The target was a tyrosine specific protein phosphatases domain-containing protein from Aeromonadaceae.

Target sequence: MSSANTHPVWYLNTPKPGRLALTPCPGTKTVSLVDSLKQLSNNGAGAVISLTTAAELAEKNLTQLPELVTALGMRWLHLPVHEDEVPDLVCEDKWQANQVAMLTQLAHGKDVVIHCITGSGRTGLIAYRLLRALGVEPQQAREQIKAVRPNAFTLPEQDDYIKRLG

Starting minibinder sequence: GKEELEKLLSKVKKERAAFKEKYQALLQRAKAEGDWEAYRKLLAYYSKTRDAFGAYVSKLKKLIKAA

A model of the two together, with the target as the first chain:
């Protein structure tokens, strides 16, 4: 008996019809980049937020990720955050310019995919921001994310970041 | 050895944090004052140096893992 391989994804319900999909970088597990992205699209994703740096994608031979996201009909937002860090002012400005588009996906029943390399530390930060923007209380947002990604918010800088957001 | 690399990694991370704090404050100030020429110059320098710190930290982490 053989097992079907699927790309790991953790879904969070939101106050809107769309879900958050927290995931490791597509193409870094047992499923190819194309098949990972097809899986996400087929399950209802309308957007992909990539937190991996361009250097991280290049190192893993995943530089075609942005083109594949758009070819599958999903919106791509690149918010590069270096490993073990939090969004800087540059990333923050880009987030502010694009967050309404992501919230609109959720309002229209589309999932928003968020990934870094592992789908936990950096990914948890943006998941928290989206839940807070949708009116989820701070402690509930933190608890929802940790329930599926226990390593979220474990670095002091990351914990401080979400505390500053309120 | 591995211990020396870990001490260097810690030092570089502290330097990166101080750099980011200083230059993000300068960027915010230039933006608030509408000094877009200063803002663009600061942004170019910040982005290049931030990425250089990132590359160096990544290299150190690989060396530590291999040690």
């Amino acid at each position: 008996m053989s097992s079907a391989n699927t790309h790991p994804v953790w879904y969070l319900n939101t106050p809107k019809p769309g879900r958050l999909a927290l995931t490791p970088c597509p193409g870094t597990k047992t499923v190819s980049l194309v098949d990972s992205l097809k899986q996400l699209s087929n399950n209802g994703a309308g957007a992909v937020i990539s937190l991996t740096t361009a250097a991280e994608l290049a190192e893993k031979n995943l530089t075609q990720l942005p083109e594949l996201v758009t070819a599958l009909g999903m919106r791509w937002l690149h918010l590069p955050v270096h490993e073990d860090e939090v969004p800087d002012l540059v990333c923050e400005d880009k987030w502010q310019a694009n967050q309404v588009a992501m919230l609109t996906q959720l309002a229209h029943g589309k999932d928003v995919v968020i990934h870094c390399i592992t789908g936990s530390g950096r990914t948890g930060l943006i998941a928290y921001r989206l839940l807070r923007a949708l009116g989820v209380e701070p402690q509930q947002a933190r608890e929802q994310i940790k329930a599926v990604r226990p390593n979220a918010f474990t670095l002091p800088e990351q914990d401080d970041y979400i505390k500053r957001l309120g | 050895g591995k211990e020396e690399l870990e001490k260097l990694l810690s030092k570089v991370k502290k330097e990166r944090a101080a750099f980011k704090e200083k230059y993000q404050a300068l960027l915010q100030r230039a933006k608030a004052e509408g000094d877009w020429e200063a803002y663009r110059k600061l942004l170019a320098y910040y982005s290049k140096t931030r990425d250089a710190f990132g590359a160096y930290v990544s290299k150190l982490k690989k060396l530590i893992k291999a040690a």

All structures and binding changes were computed predictions, and none was measured at the bench.

## Variant 1

The binder swaps were glutamine 28 to tryptophan and tyrosine 46 to arginine. Gln28, in helix 1, had rested on target Leu89. Tyr46, in helix 2, had hydrogen-bonded to target Asp88 and lain against it and Val90.

With these swaps, the complex was predicted to form far less readily, and the starting design remained the incumbent. No reliable pose emerged, so neither swap could be singled out, although losing the tyrosine's ring and hydroxyl was a plausible cost.

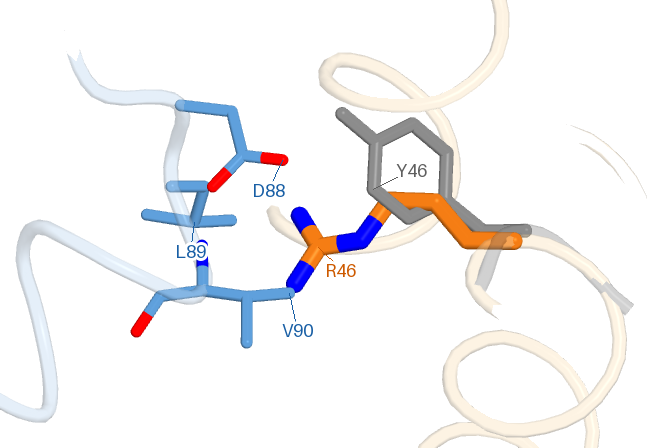
Tyrosine 46 to arginine, overlaid on the earlier pose, with the old side chain gray, the new one orange, and target Asp88, Leu89 and Val90 blue. Throughout, dashed lines are the polar contacts of just the one model drawn; only those that persist from model to model count as bonds in the text.

## Variant 2

Binder helix 1 took arginine 16 to tyrosine and glutamine 24 to phenylalanine. Arg16 had formed a salt bridge with target Glu85. Gln24 had sat against target Asp88 and Leu89, hydrogen-bonding to the Leu89 backbone.

Predicted binding went down sharply, and the pair was dropped. The binder's placement became uncertain. Phenylalanine cannot replace glutamine's side-chain hydrogen bond, which may have contributed.

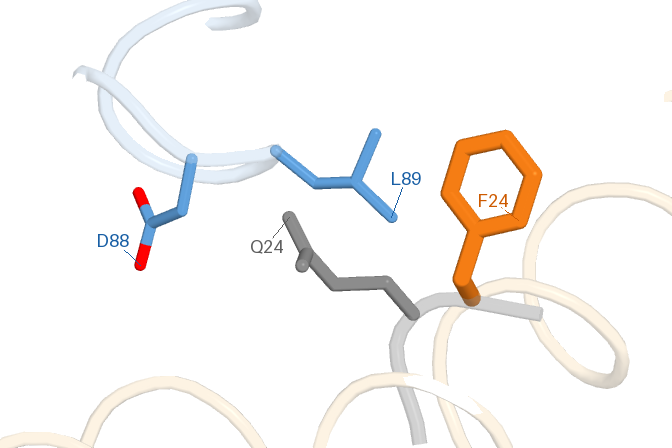
Glutamine 24 to phenylalanine, beside target Asp88 and Leu89.

## Variant 3

This variant paired glutamine 24 to glutamate with lysine 62 to alanine. Binder Gln24 had bonded to the target's Leu89 backbone, and Lys62, late in helix 2, had made a salt bridge with target Glu59.

Compared with the incumbent, the variant showed a loss of predicted affinity and was set aside. Its pose was unresolved. An acid near target Asp88, the missing salt bridge, or both could have been responsible.

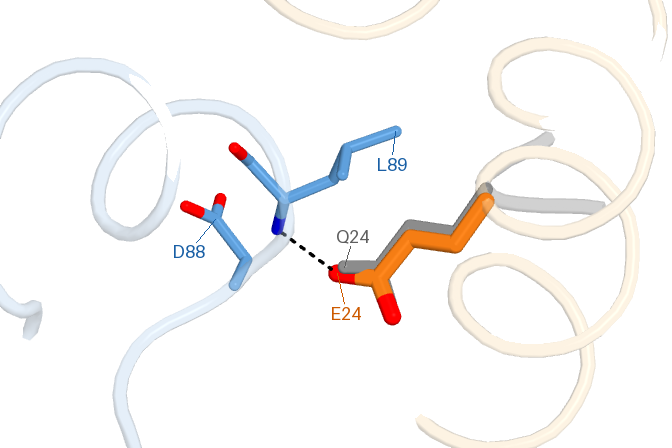
Glutamine 24 to glutamate, with target Asp88 and Leu89.

## Variant 4

The lone swap was leucine 27 to glutamate, in binder helix 1. Leu27 had only grazed target Leu89.

With glutamate there, the binder's modelled hold loosened, and the incumbent stayed. No contacts could be assigned with confidence, but a carboxylate was probably a poor neighbour for the target's nonpolar leucine.

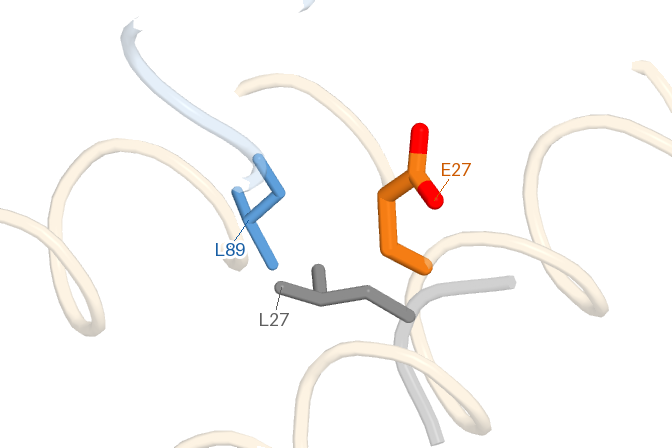
Leucine 27 to glutamate, near target Leu89.

## Variant 5

Leucine 27 to isoleucine came with glutamine 28 to arginine. Both binder positions faced target Leu89, which Leu27 had brushed and Gln28 had leaned on.

The complex was predicted to form more readily, and this variant became the incumbent. Ile27 settled against target Leu89, Arg28 made no lasting contact, and binder Gln24 eased off target Asp88. Isoleucine's branching may have fitted the leucine better, though neither swap was tested alone.

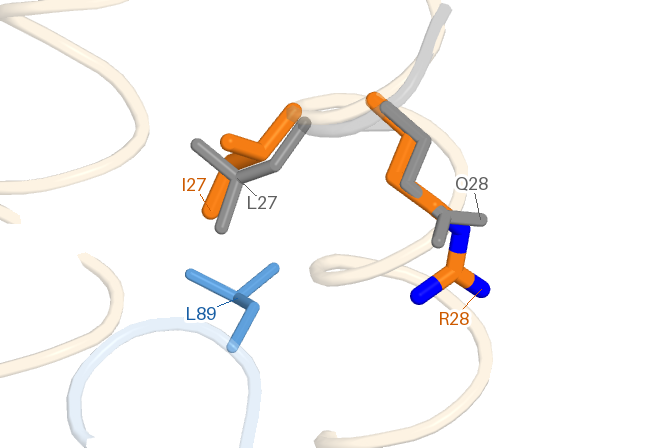
Leucine 27 to isoleucine and glutamine 28 to arginine, around target Leu89.

## Variant 6

The swaps were arginine 16 to valine and serine 47 to isoleucine. Binder Arg16 had paired with target Glu85, while Ser47, in helix 2, had scarcely reached target Val90.

Computed binding went up, and both swaps were carried forward. Ile47 packed against target Val90, whereas Val16 only skimmed target Glu85. Binder Gln24 returned to target Asp88, and binder Tyr39 lost a hydrogen bond to target Asp93. Covering the valine with a larger nonpolar side chain may have outweighed the lost polar contacts, but the two swaps could not be separated.

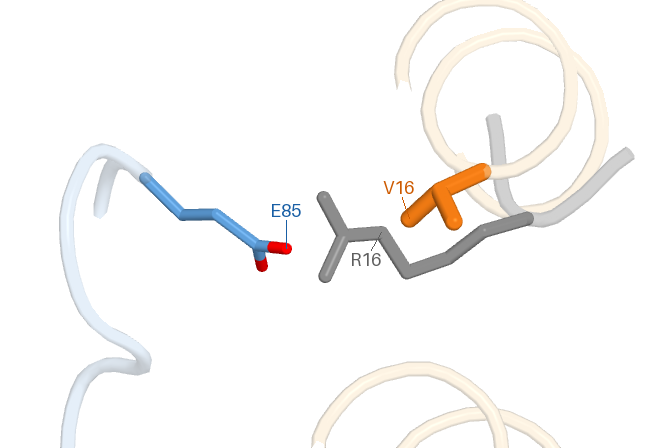
Arginine 16 to valine, beside target Glu85.

## Variant 7

Binder helix 2 took aspartate 51 to threonine. Asp51 had made only glancing contact with target His82.

Against the incumbent, this binder showed a large loss of predicted affinity and was discarded. It had no dependable pose. So light a contact hardly explained the drop, although the aspartate's charge or threonine's poorer fit to a helix might have mattered.

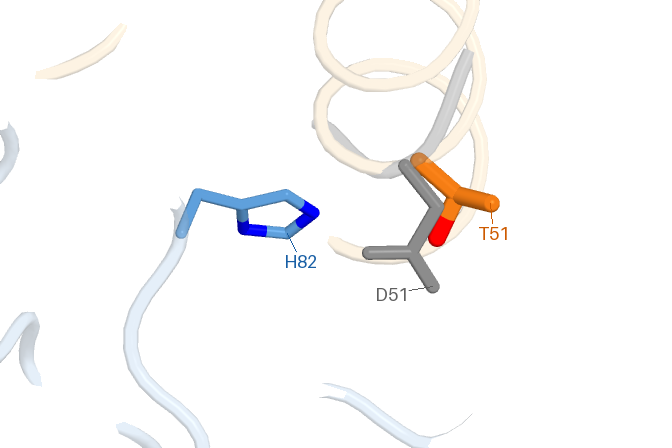
Aspartate 51 to threonine, overlaid on the earlier pose near target His82.

## Variant 8

Leucine 43 to isoleucine accompanied arginine 50 to phenylalanine, both in binder helix 2. Leu43 had lightly touched target Leu89 and Val90. Arg50 had lain against target His82 and formed a salt bridge with target Asp88.

With this pair, the predicted hold loosened greatly, and neither swap was kept. The binder could not be placed reliably. One possible cause was that phenylalanine offered the target's aspartate no polar partner.

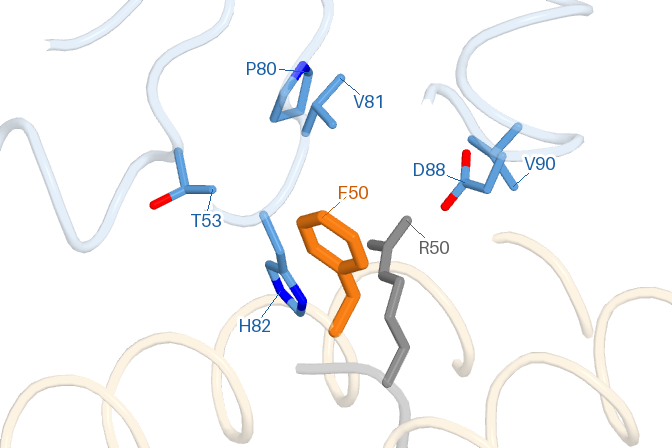
Arginine 50 to phenylalanine, among target residues including His82, Asp88 and Val90.

## Variant 9

The swap was aspartate 51 to asparagine, at the binder position that just reached target His82.

With the amide replacing the acid, the complex was expected to form far less readily, so Asp51 stayed. Asn51 brushed the histidine much as before, leaving the contacts uninformative. Asparagine keeps roughly the same shape but, like threonine, is neutral, which suggested that the negative charge mattered.

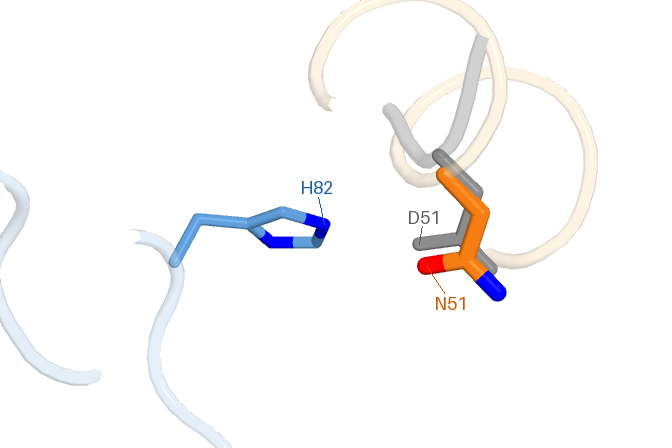
Aspartate 51 to asparagine, next to target His82.

## Variant 10

This variant combined valine 16 to tyrosine with alanine 44 to arginine. Binder Val16 had skimmed target Glu85, and Ala44, in helix 2, had made no regular contact.

Predicted binding fell steeply, and the incumbent stood. Tyr16 nevertheless lay against target Glu85 and hydrogen-bonded to it, while Arg44 found no steady partner. Binder Tyr46 gained contact with target Leu89, and binder Gln24 lost its packing against target Asp88. These changes did not clearly explain the fall. Both variants with Tyr16 had fared badly, but each carried a second swap.

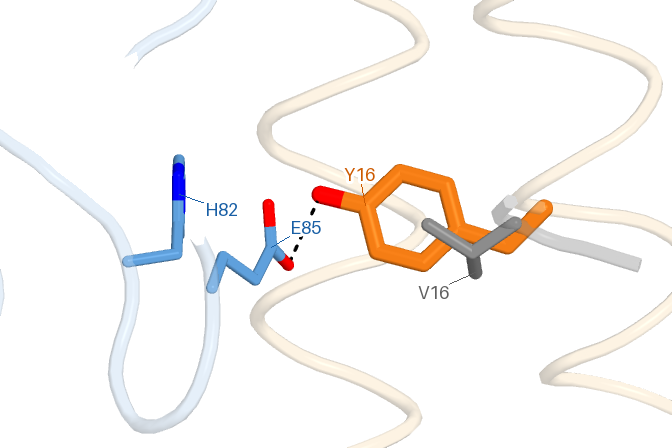
Valine 16 to tyrosine, with target His82 and Glu85.

## Variant 11

The swap was tyrosine 56 to phenylalanine, in binder helix 2. Tyr56 had not consistently touched the target.

Relative to the incumbent, predicted affinity was essentially unchanged, and the swap was not adopted. Phe56 also stayed clear of the target, so the hydroxyl probably contributed little to the interface.

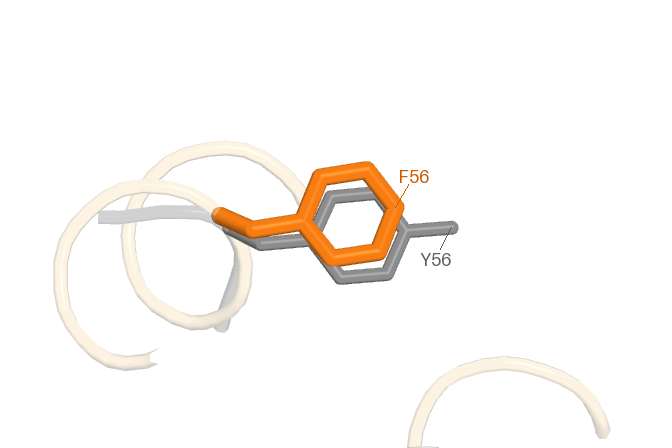
Tyrosine 56 to phenylalanine, with no target residue near enough to draw.

## Variant 12

Binder helix 1 took glutamine 24 to tyrosine and glutamate 33 to arginine. Gln24 had touched target Asp88 and Leu89 and bonded to the latter's backbone. Glu33 had lacked a stable target contact.

The modelled hold became much looser, and the pair was rejected. Tyr24 reproduced the glutamine's contacts and Arg33 remained off the interface, so the contacts gave no explanation. Together with variant 2, this hinted that a bulky ring suited position 24 poorly, though neither variant isolated it.

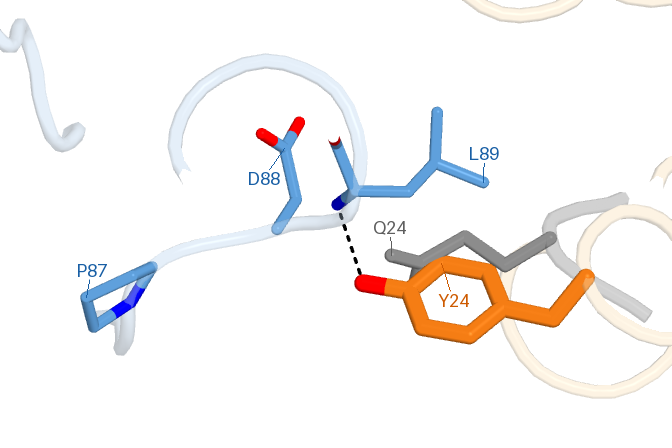
Glutamine 24 to tyrosine, alongside target Pro87, Asp88 and Leu89.

## Variant 13

The swap was lysine 61 to arginine, near the end of binder helix 2. In the incumbent, Lys61 had formed a salt bridge with target Asp84.

The complex was predicted to form about as readily, so lysine was retained. Arg61 bridged to target Glu83 and Asp84, lay against Glu83 and hydrogen-bonded to its backbone. The extra contacts brought no evident benefit, suggesting that either positive side chain served this acidic loop.

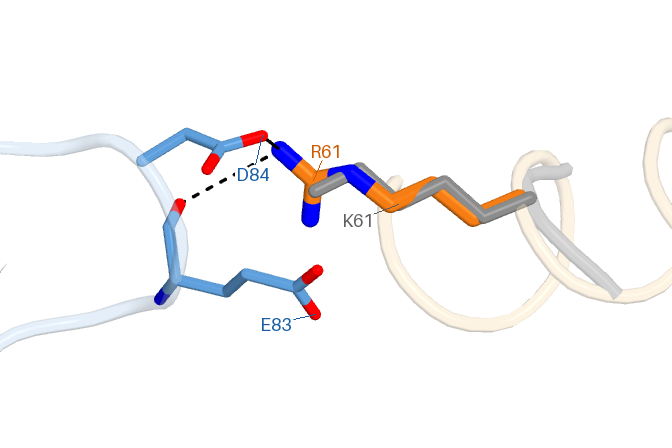
Lysine 61 to arginine, facing target Glu83 and Asp84.

## Variant 14

The swap was arginine 50 to histidine. Binder Arg50 had rested on target His82 and paired with target Asp88.

Predicted binding rose, making this the incumbent. His50 gave up the salt bridge but hydrogen-bonded to target His82, Glu85 and Asp88, nestling against His82 and Glu85. Binder Lys20 also gained packing against that glutamate. A compact ring able to donate and accept hydrogen bonds probably suited this polar loop better than the long arginine or the nonpolar phenylalanine.

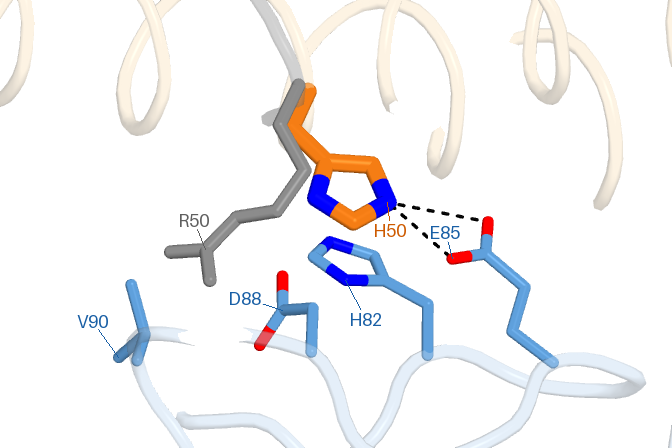
Arginine 50 to histidine, amid target His82, Glu85, Asp88 and Val90.

## Variant 15

Binder helix 1 took lysine 20 to arginine. Lys20 had lain along target Glu85 and formed a salt bridge with it.

Compared with the incumbent, the variant gained predicted affinity and replaced it. Arg20 kept the salt bridge, packed against target Val86, and hydrogen-bonded to the backbone of target Val86 and Pro87. Its broad guanidinium group likely let it engage the acid and the loop backbone at once.

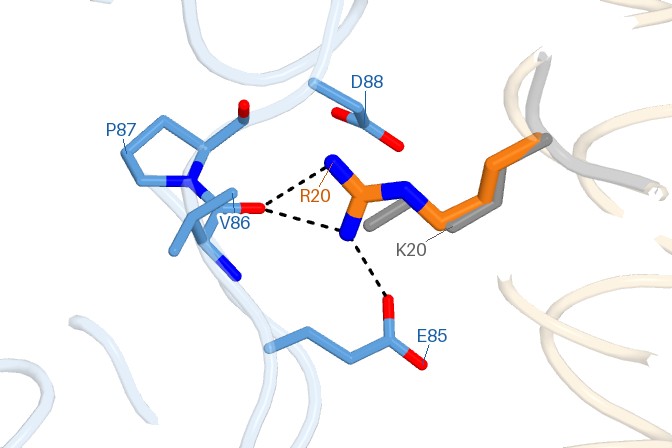
Lysine 20 to arginine, along target Glu85, Val86, Pro87 and Asp88.

## Variant 16

Glutamine 24 to glutamate was paired with histidine 50 to arginine. Binder Gln24 had bonded to the target's Leu89 backbone, and binder His50 to target His82, Glu85 and Asp88.

With both swaps, the computed hold slackened greatly, and the incumbent stayed. Glu24 kept the glutamine's contacts but put a negative charge near target Asp88. Arg50 recovered its salt bridge at the expense of the histidine's hydrogen-bond network. Binder Arg20 gained packing against target Asp88, while binder Lys13 lost its packing against target Asp84. Variant 14 implicated the loss of histidine, and charge repulsion may have added to the cost.

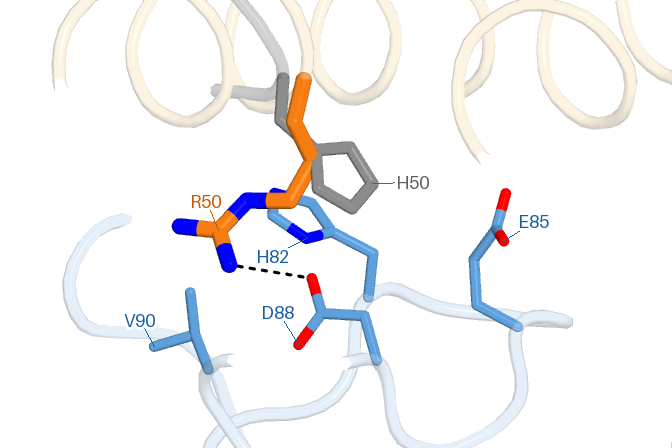
Histidine 50 to arginine, with target His82, Glu85, Asp88 and Val90.

## Variant 17

The binder swaps were arginine 20 to lysine and isoleucine 27 to leucine. Arg20 had engaged target Glu85, Val86 and Pro87, and Ile27 had sat against target Leu89.

The complex was predicted to form far less readily, and both swaps were dropped. Lys20 held on to target Glu85 but lost the backbone hydrogen bonds, while Leu27 still packed against target Leu89. In line with variant 15, position 20 seemed the likelier cause, though a share for position 27 could not be excluded.

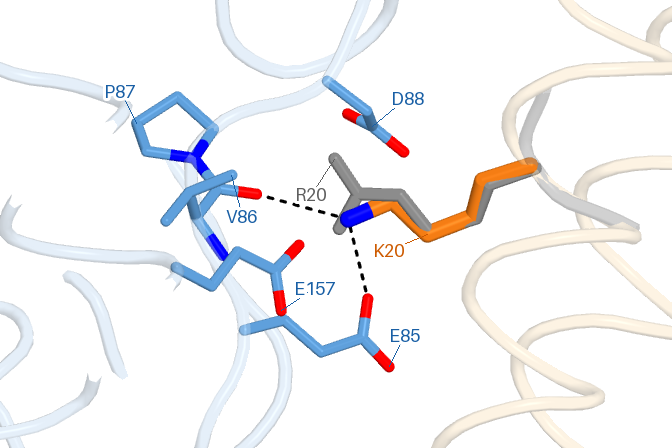
Arginine 20 to lysine, near target Glu85, Val86, Pro87, Asp88 and Glu157.

## The resulting design

Variant 15 was the best overall, ranking far above the start with a confidently predicted interface. It carried arginine 16 to valine, lysine 20 to arginine, leucine 27 to isoleucine, glutamine 28 to arginine, serine 47 to isoleucine and arginine 50 to histidine.

Final sequence: GKEELEKLLSKVKKEVAAFREKYQALIRRAKAEGDWEAYRKLLAYYIKTHDAFGAYVSKLKKLIKAA

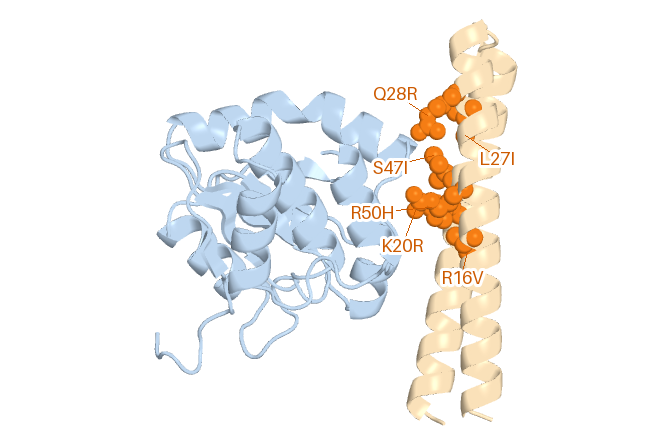
The whole final complex, with the target pale blue, the binder pale orange, and side chains that differ from the start as orange spheres.

## What the predictions favored

Along the target's acidic loop, from His82 to Asp88, the predictions favored well-placed hydrogen bonds over positive charge alone. The clearest evidence came from single swaps in the binder: arginine at 20 reached the loop backbone, histidine at 50 linked several loop residues, and aspartate at 51, which hydrogen-bonded to target His82 in the final design, far outperformed both neutral replacements.

At target Leu89 and Val90, the favored design offered branched nonpolar side chains, Ile27 and Ile47. Nearby, binder Gln24 bonded to the target's Leu89 backbone and binder Tyr46 to target Asp88. Support for these choices came mostly from paired swaps. Binder Lys13, Lys61 and Lys62 supplied salt bridges to the target acids Asp84, Glu83 and Glu59, and arginine did about as well at 61.

On the binder, the predictions disfavored an acid at 27, removing the charge at 51, and returning to lysine at 20 or arginine at 50. Less certainly, because other swaps came with them, they also argued against an acid or aromatic ring at 24, tyrosine at 16, arginine at 46 and phenylalanine at 50.